Scientist: The target is the chemotaxis protein CheX from a Leptospiraceae bacterium: MKAEVINPFLNATTTVFQDLLKVPLVRGRMLLRSSPLPSHEVAIYLTLKGKHTGTVVYSMNFDAALKIAHRLVPSLKKEELINEYRDIIGEVSNMITGNALQIFIKQGTDLDLSVPMVLDIRTRKPEVHEVQTVCIYFYSRFGLLETLIAMK

The starting binder is a nanobody: QVQLVESGGGLVQAGGSLRLSCAASGRGLDKYSFGWFRQAPGKEREIVGAISRDGGSTYYADSVRGRVTISRDYAQNTVYLQMNSLKPEDTAVYYCAARRGASVKYFGLEKFYQYWGQGTQVTVSS

Structure prediction before any mutation:
């Protein structure tokens, strides 16, 4: 597992929480998994291409996703947040993706990322492969954020 | 990285028209939506309008609805803002901005735009 892939995502995620959401993000445990299967209800999927190929997955519970969405669009009431949170989480995901790409370019690393896809895995289960995966946990006042980076 | 350069600003009489251009360069431009923002003296920067990655969706602020059109030339990687029936209150610096993603629902939030041009001045005289 290559630091040149892992570290840009760690930095991008922290930067977006600090600059966009205006909250600190505390990095927790890093561990290995056999697949990028998300553990929580709301998942964000990215495809990695270039020097490395693979998948990046973020996951969080539904309550955390609603808290983040409300932080970004505080005018929305709870019923509206339930209908809108995936689009809003999508924008957070786009910002993380853009920040990570800037870091790759600055480092001279030949990597590109897909546009993020946001899923509620309670209603749509993704197909995942067994592949060595690094799992990193982050914590904020919104809750736990699980980050899964799988590379072939 | 994406680089944006605006052009086409200038002095125009009220009731006139002006077309602004935003030349985009960089990797993966097909993954970006574009917005036009403006900032009048002493005011906050505000959305004018936005166009999705594939050009299929557009948005216009209420203050300019019916008077502006956003379009995109994929061959030249240029985003245009056609402004008609210009008013003195349209006087501002106009900025082109880019963000990743397809949704235009929250495109009025400038914090979601990662790349910005330096701006072009539009002055509308009475």
């Amino acid at each position: 597992m290559k630091a040149e892939v892992i570290n840009p995502f760690l930095n991008a995620t922290t930067t977006v929480f600090q600059d966009l959401l205006k909250v600190p993000l505390v990095r927790g445990r890093m561990l290995l998994r056999s697949s990028p299967l998300p553990s929580h209800e709301v998942a964000i999927y990215l495809t990695l291409k270039g020097k490395h190929t693979g998948t990046v997955v973020y996951s969080m519970n539904f309550d955390a996703a609603l808290k983040i969405a409300h932080r970004l669009v505080p005018s929305l009431k709870k019923e509206e947040l339930i209908n809108e949170y995936r689009d809003i989480i999508g924008e957070v995901s786009n910002m993380i993706t853009g920040n990570a790409l800037q870091i790759f370019i600055k480092q001279g690393t030949d990597l590109d990322l897909s546009v993020p896809m946001v899923l509620d895995i309670r209603t749509r289960k993704p197909e995942v492969h067994e592949v060595q995966t690094v799992c990193i946990y982050f914590y904020s006042r919104f809750g736990l954020l699980e980050t899964l980076i799988a590379m072939k | 990285q994406v680089q944006l350069v605006e052009s086409g600003g200038g002095l125009v009489q009220a009731g006139g028209s002006l077309r602004l251009s935003c030349a985009a360069s960089g990797r993966g431009l097909d993954k970006y939506s574009f917005g036009w923002f403006r900032q009048a003296p002493g005011k906050e920067r505000e959305i004018v309008g936005a166009i999705s990655r594939d050009g299929g969706s557009t948005y216009y602020a209420d203050s300019v609805r019916g008077r502006v059109t956003i379009s995109r030339d994929y061959a030249q990687n240029t985003v245009y803002l056609q402004m008609n029936s210009l008013k003195p209150e349209d006087t501002a610096v106009y900025y082109c901005a880019a963000r990743r993603g397809a949704s235009v629902k929250y495109f009025g939030l400038e914090k979601f735009y990662q790349y910005w041009g330096q701006g072009t001045q539009v002055t509308v005289s009475s």

How does it sit?

Colleague: Mostly on its CDR3 loop. Numbering sequentially along each chain, binder Arg99 and Lys105 form salt bridges with target Glu91 and Glu84, while binder Tyr106 and Phe112 cover hydrophobic helix residues. CDR1 reaches target Asp110 and Asp112. The structures and all effects on binding are computed, with an interface score standing in for experiment.

Scientist: The first trial is R99K, in CDR3, where the arginine pairs with target Glu91. What happens?

Colleague: It is superior by the score and becomes the incumbent, the design that further substitutions build on. Lysine keeps the salt bridge, and binder Lys105 gains one with target Asp87. The smaller charged group may let the loop settle better against this acidic helix.

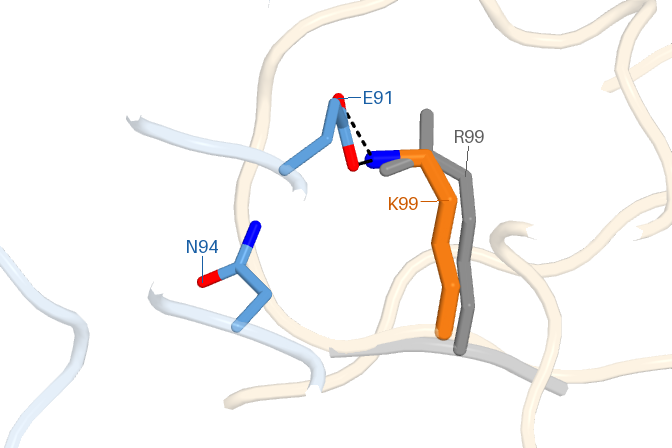
R99K beside target Glu91 and Asn94, with the old side chain gray, the new one orange and target residues blue. The close-ups each come from a single predicted structure, whose polar contacts are dashed; the text counts only contacts that most of the models share.

Scientist: What about F107L? That CDR3 phenylalanine has no lasting contact with the target.

Colleague: The variant is superior by the score, so Leu107 stays. It makes no lasting contact either, and binder Arg100 stops packing against target Asn94. The contacts don't explain the gain.

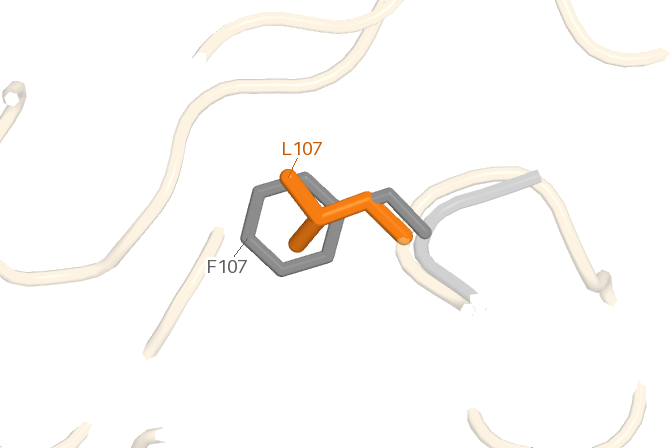
F107L, with no target residue near enough to draw.

Scientist: Next door is Y106S. The tyrosine lies against target Val73, Asp87 and Ile88 and hydrogen-bonds to Glu84.

Colleague: That is far inferior by the score, and Tyr106 remains. No reliable binding pose emerges. Serine has a hydroxyl, but is presumably too short to cover the patch or reach the glutamate.

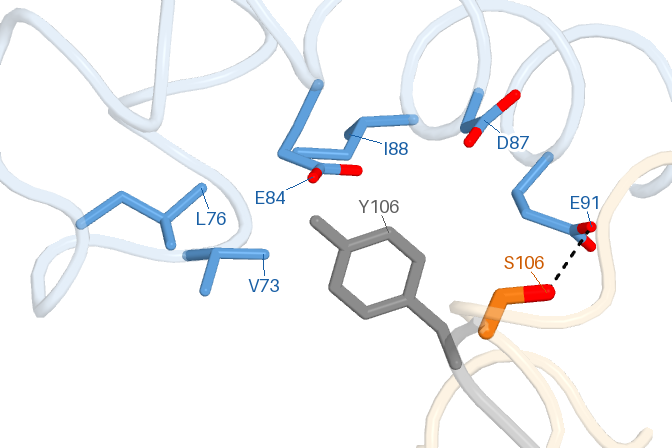
Y106S among target Val73, Leu76, Glu84, Asp87, Ile88 and Glu91.

Scientist: And Q114L, late in CDR3? The glutamine rests on target Met95 and hydrogen-bonds to its backbone.

Colleague: Superior by the score, making it the new incumbent. Leucine gives up the hydrogen bond but covers both Met95 and Gly98 of the target. A glycine leaves a helix surface exposed, which probably suits a nonpolar side chain.

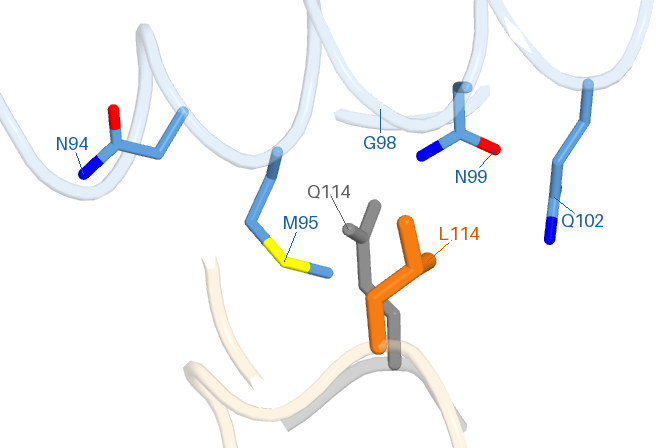
Q114L near target Met95, Gly98 and Gln102.

Scientist: G108D puts a charge on a CDR3 position with no persistent target contact. Does it matter?

Colleague: The two are about level by the score, so glycine stays. The aspartate finds no partner on the target either.

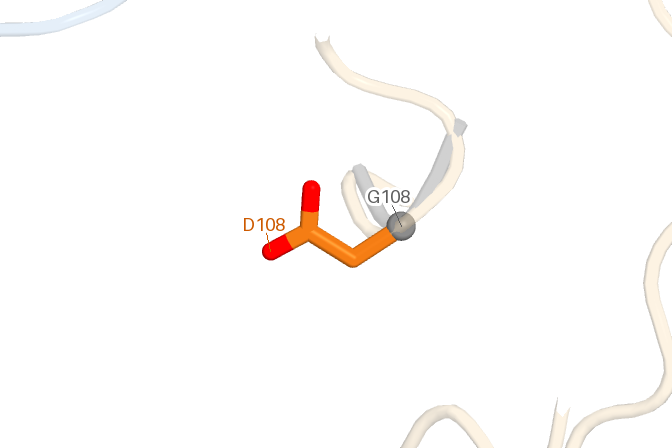
G108D, with no target residue within drawing range.

Scientist: Then L114A, shortening the leucine that covers target Met95 and Gly98?

Colleague: It is inferior by the score, and we keep leucine. Alanine still touches Met95 but no longer reaches Gly98. Being nonpolar seems insufficient without the size to span both.

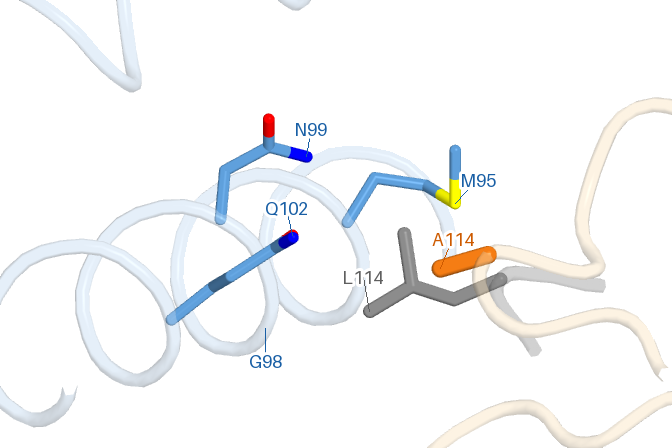
L114A facing target Met95, Gly98, Asn99 and Gln102.

Scientist: Now a CDR3 pair, K105Y/F112K. The lysine bridges to target Glu84 and Asp87, and the phenylalanine sits on Leu20, Leu72 and Glu91.

Colleague: By the score the pair is far inferior, and neither is kept. The prediction offers no dependable pose. One substitution removes a charge from an acidic patch and the other brings a charge to two leucines, but this trial can't divide the blame.

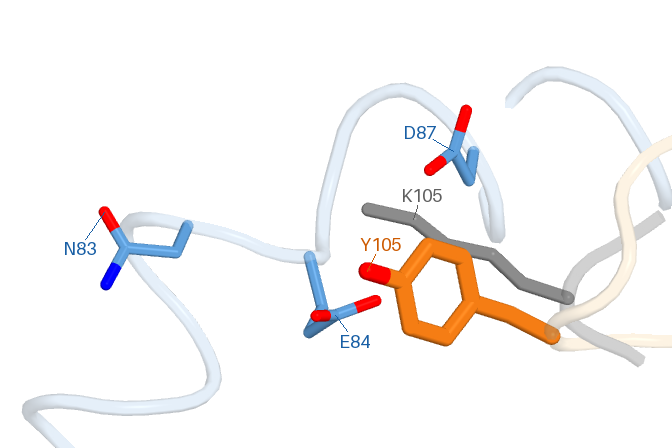
K105Y near target Asn83, Glu84 and Asp87, with the variant overlaid on the earlier design's pose.

Scientist: Over in CDR1, what does R27W do? The arginine forms a salt bridge with target Asp110.

Colleague: It is essentially unchanged by the score and isn't adopted. Tryptophan loses the bridge and only grazes target Asp112, suggesting that this ion pair contributes little.

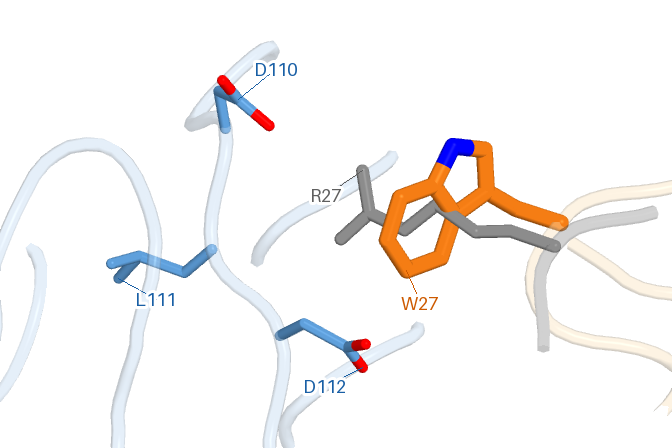
R27W beside target Asp110, Leu111 and Asp112.

Scientist: How about R100K/A102R in CDR3? Arg100 packs against target Asn94 and Thr97, hydrogen-bonds to Asn94 through its own backbone, and also bonds to the backbone of target Leu113. Ala102 just brushes target Val115.

Colleague: The incumbent holds, as this is far inferior by the score. Lys100 keeps Asn94 and touches Val115, but loses Thr97 and the Leu113 bond. Arg102 makes no stable contact. Losing arginine's reach to that backbone could be the cost, though neither substitution is isolated.

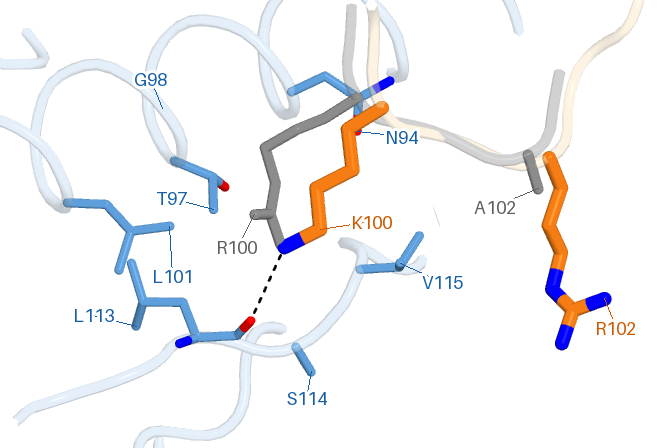
R100K/A102R near target Asn94, Thr97, Leu113 and Val115.

Scientist: K99R restores the original arginine where lysine now pairs with target Glu91. What follows?

Colleague: The reversal is inferior by the score, so Lys99 stays. The bridge survives, and binder Ser103 and Tyr106 gain contacts with Glu91, but binder Lys105 lets go of target Asp87. That mirrors the first trial, and suggests position 99 matters through its effect on the surrounding loop.

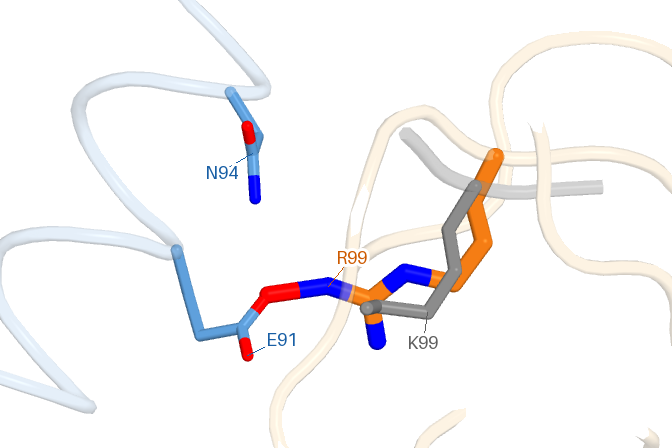
K99R next to target Glu91 and Asn94.

Scientist: Take K31D/S33A/A102K. In CDR1, Lys31 bridges to target Asp112 and touches Val115, while Ser33 has no regular contact. Ala102 skims that same valine.

Colleague: It comes out roughly even by the score, and none is carried forward. Asp31 keeps Val115 without the bridge, and Ala33 and Lys102 hold nothing steadily. Binder Arg100 trades target Thr97 for Val115. The bridge looks dispensable, unless the other changes mask its loss.

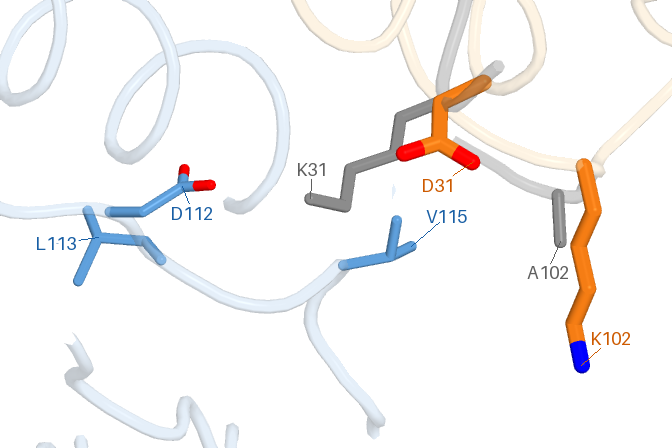
K31D and A102K near target Asp112, Leu113 and Val115.

Scientist: And R27K, another positive residue in place of the arginine paired with target Asp110?

Colleague: Again about level by the score, leaving Arg27 in place. Lysine keeps no contact with the target. Two quite different replacements now drop that bridge at no evident cost.

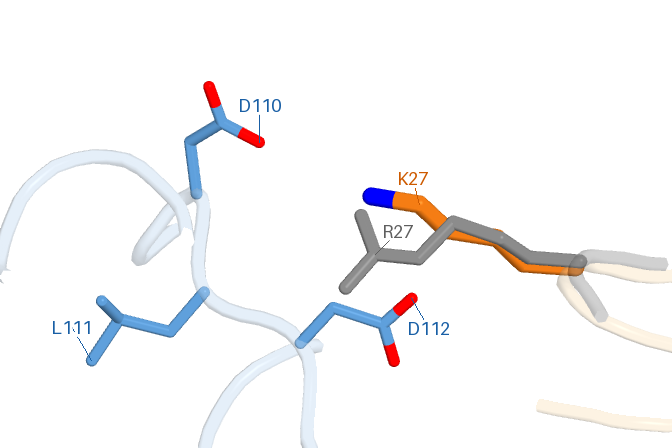
R27K beside target Asp110, Leu111 and Asp112.

Scientist: What of K105Y alone? The lysine lies along target Asp87 and pairs with both it and Glu84.

Colleague: Far inferior by the score, so lysine is retained. Tyrosine forms no lasting contact, and this acidic patch apparently needs a positive partner. Since this substitution is so costly by itself, the earlier pair tells us little about F112K.

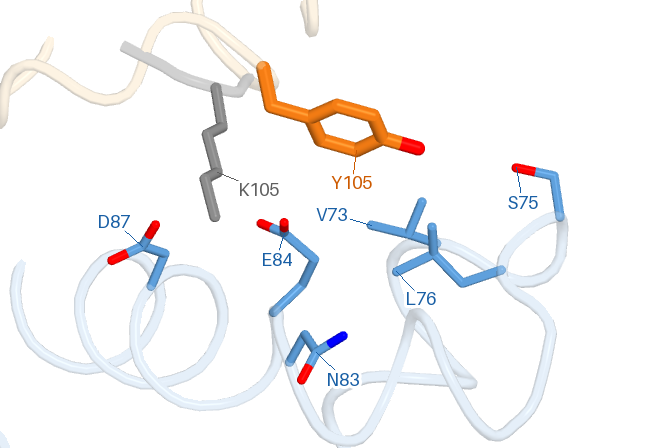
K105Y near target Asn83, Glu84 and Asp87.

Scientist: Next is K31D/G101S/A102R. Lys31 contacts target Asp112 and Val115. In CDR3, Gly101 lightly touches target Asn94 and Val115, and Ala102 grazes Val115.

Colleague: This combination is superior by the score, and all three enter the incumbent. Ser101 hydrogen-bonds to target Glu91. Arg102 lies against target Val115 and bonds to the backbone there and at Pro116, while Asp31 keeps only Val115. Binder Ser103 now packs against target Asp87, and Arg100 again swaps Thr97 for Val115.

The new hydrogen bonds plausibly help, but no single substitution can take the credit. Arg102 found no partner alongside R100K, so its role seems to depend on its neighbors.

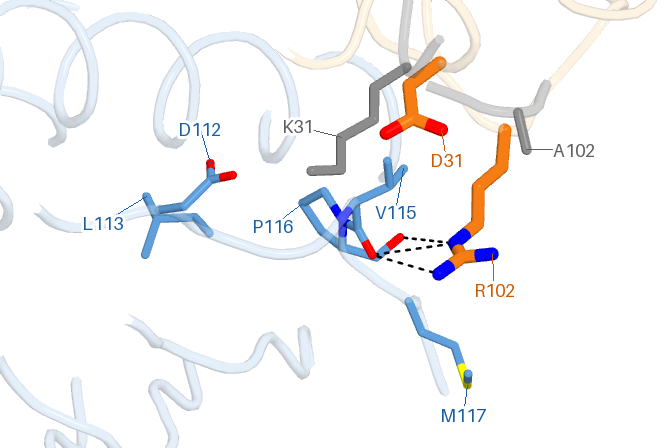
A102R and K31D near target Asp112, Val115 and Pro116.

Scientist: Then S103Y/Y115T, both in CDR3? The serine touches and hydrogen-bonds to target Asp87, and the tyrosine has only glancing contact with Gly98 and Gln102.

Colleague: By the score it is superior, and both are kept. Tyr103 spreads over target Asp87 and Gly90 and hydrogen-bonds to the backbone of Val118. Thr115 has no steady partner, and binder Lys105 loses its bridge to target Glu84. A ring lying flat over a helix glycine is an appealing explanation, although the two substitutions aren't separated.

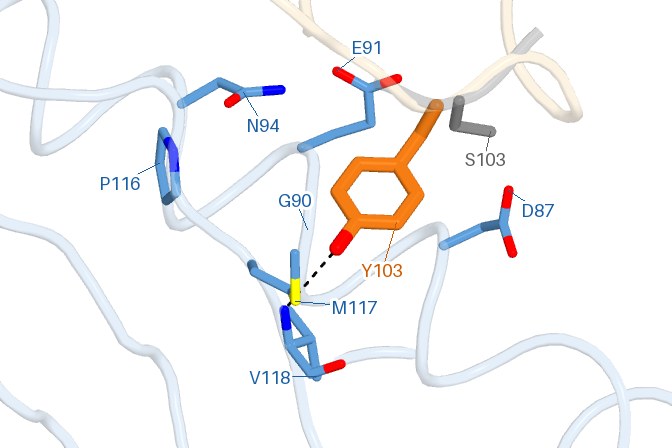
S103Y near target Asp87, Gly90 and Val118.

Scientist: What about Y106M? The tyrosine still covers target Val73, Asp87 and Ile88 and bonds to Glu84.

Colleague: It is far inferior by the score and is set aside. Methionine touches Val73, Ile88 and Glu91 but loses the Glu84 hydrogen bond, and binder Lys105 switches its bridge from target Asp87 to Glu84. Taken with the serine result, this suggests the site wants a broad ring and a far-reaching hydroxyl together.

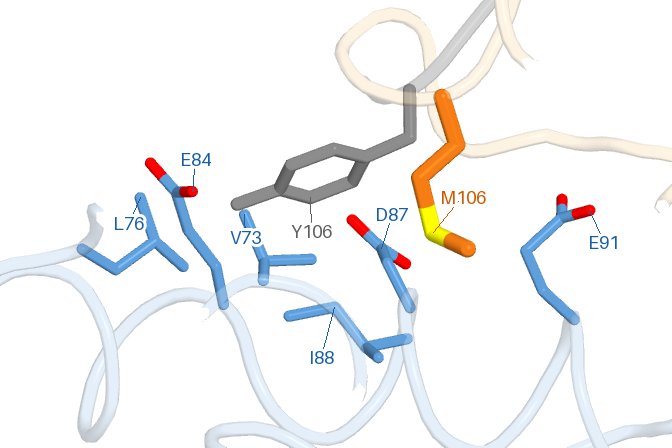
Y106M among target Val73, Glu84, Asp87, Ile88 and Glu91.

Scientist: And Y103R, replacing the ring that lies on target Asp87 and Gly90 and reaches the Val118 backbone?

Colleague: Tyrosine stays, since arginine is far inferior by the score. It forms a salt bridge with Asp87, and binder Lys105 regains target Glu84, but Gly90 and Val118 are lost. Binder Lys99 stops packing against target Glu91, and binder Ser101 and Arg102 lose hydrogen bonds to Asn94 and Val115, respectively. Extra ion pairs apparently can't make up for a poorer fit along the loop.

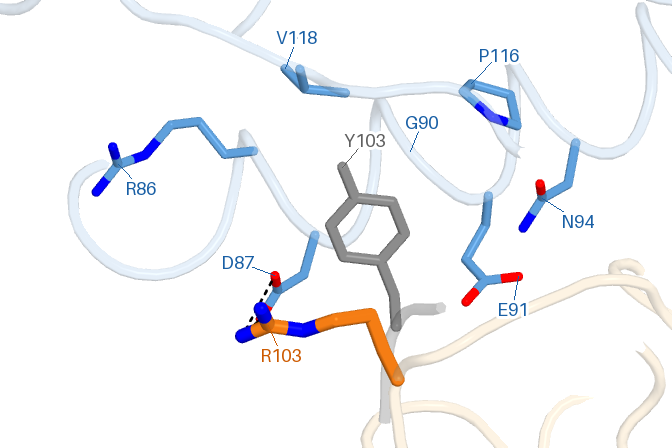
Y103R near target Asp87, Gly90 and Val118.

Scientist: How does S101I fare? The serine now hydrogen-bonds to target Glu91 and Asn94.

Colleague: Far inferior by the score, so serine remains. No trustworthy pose is predicted. Isoleucine can't make those side-chain bonds, but glycine couldn't either and was tolerated, so crowding by the branched side chain is a likely cause.

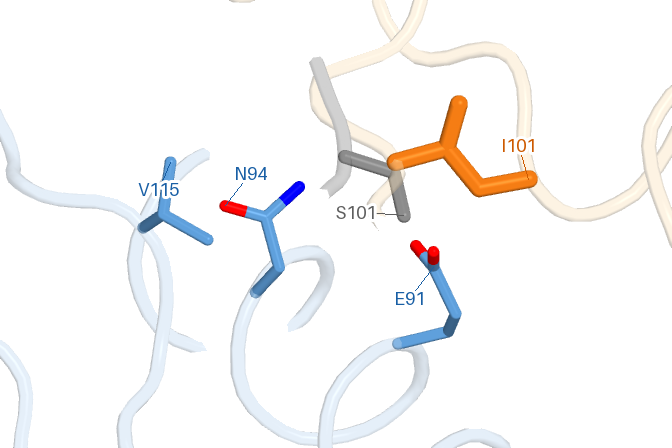
S101I beside target Glu91, Asn94 and Val115.

Scientist: Which design is best overall?

Colleague: The one carrying K31D/R99K/G101S/A102R/S103Y/F107L/Q114L/Y115T. It is far superior to the start by the score, and its interface is predicted with confidence. Its sequence is: QVQLVESGGGLVQAGGSLRLSCAASGRGLDDYSFGWFRQAPGKEREIVGAISRDGGSTYYADSVRGRVTISRDYAQNTVYLQMNSLKPEDTAVYYCAAKRSRYVKYLGLEKFYLTWGQGTQVTVSS

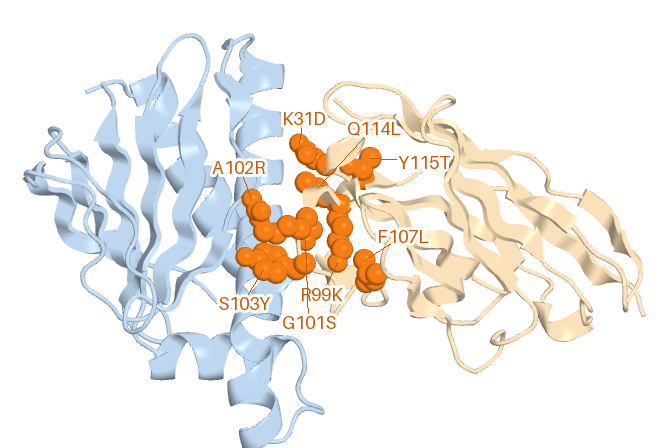
The final complex, with the target pale blue, the binder pale orange and side chains that differ from the start as orange spheres.

Scientist: So what does this target want from a binder?

Colleague: The predictions favor a CDR3 fitted closely along the acidic helix. That means lysine at binder position 99 for target Glu91, and a positive side chain at 105 for Asp87. They favor tyrosine at 106, over target Val73 and Ile88 and bonded to Glu84, and at 103, across Gly90. Position 101 should be small, with serine able to bond to target Glu91 and Asn94, and 114 needs a leucine-sized hydrophobic group over Met95 and Gly98.

The best model also has binder Arg100 and Arg102 gripping the target backbone at Leu113, Val115 and Pro116, and binder Phe112 covering target Leu20 and Leu72, though none is tested alone. The CDR1 salt bridges appear to matter little. The predictions argue against replacing either tyrosine, removing the charge at 105, adding bulk at 101, shrinking 114, or giving up a close fit for another salt bridge.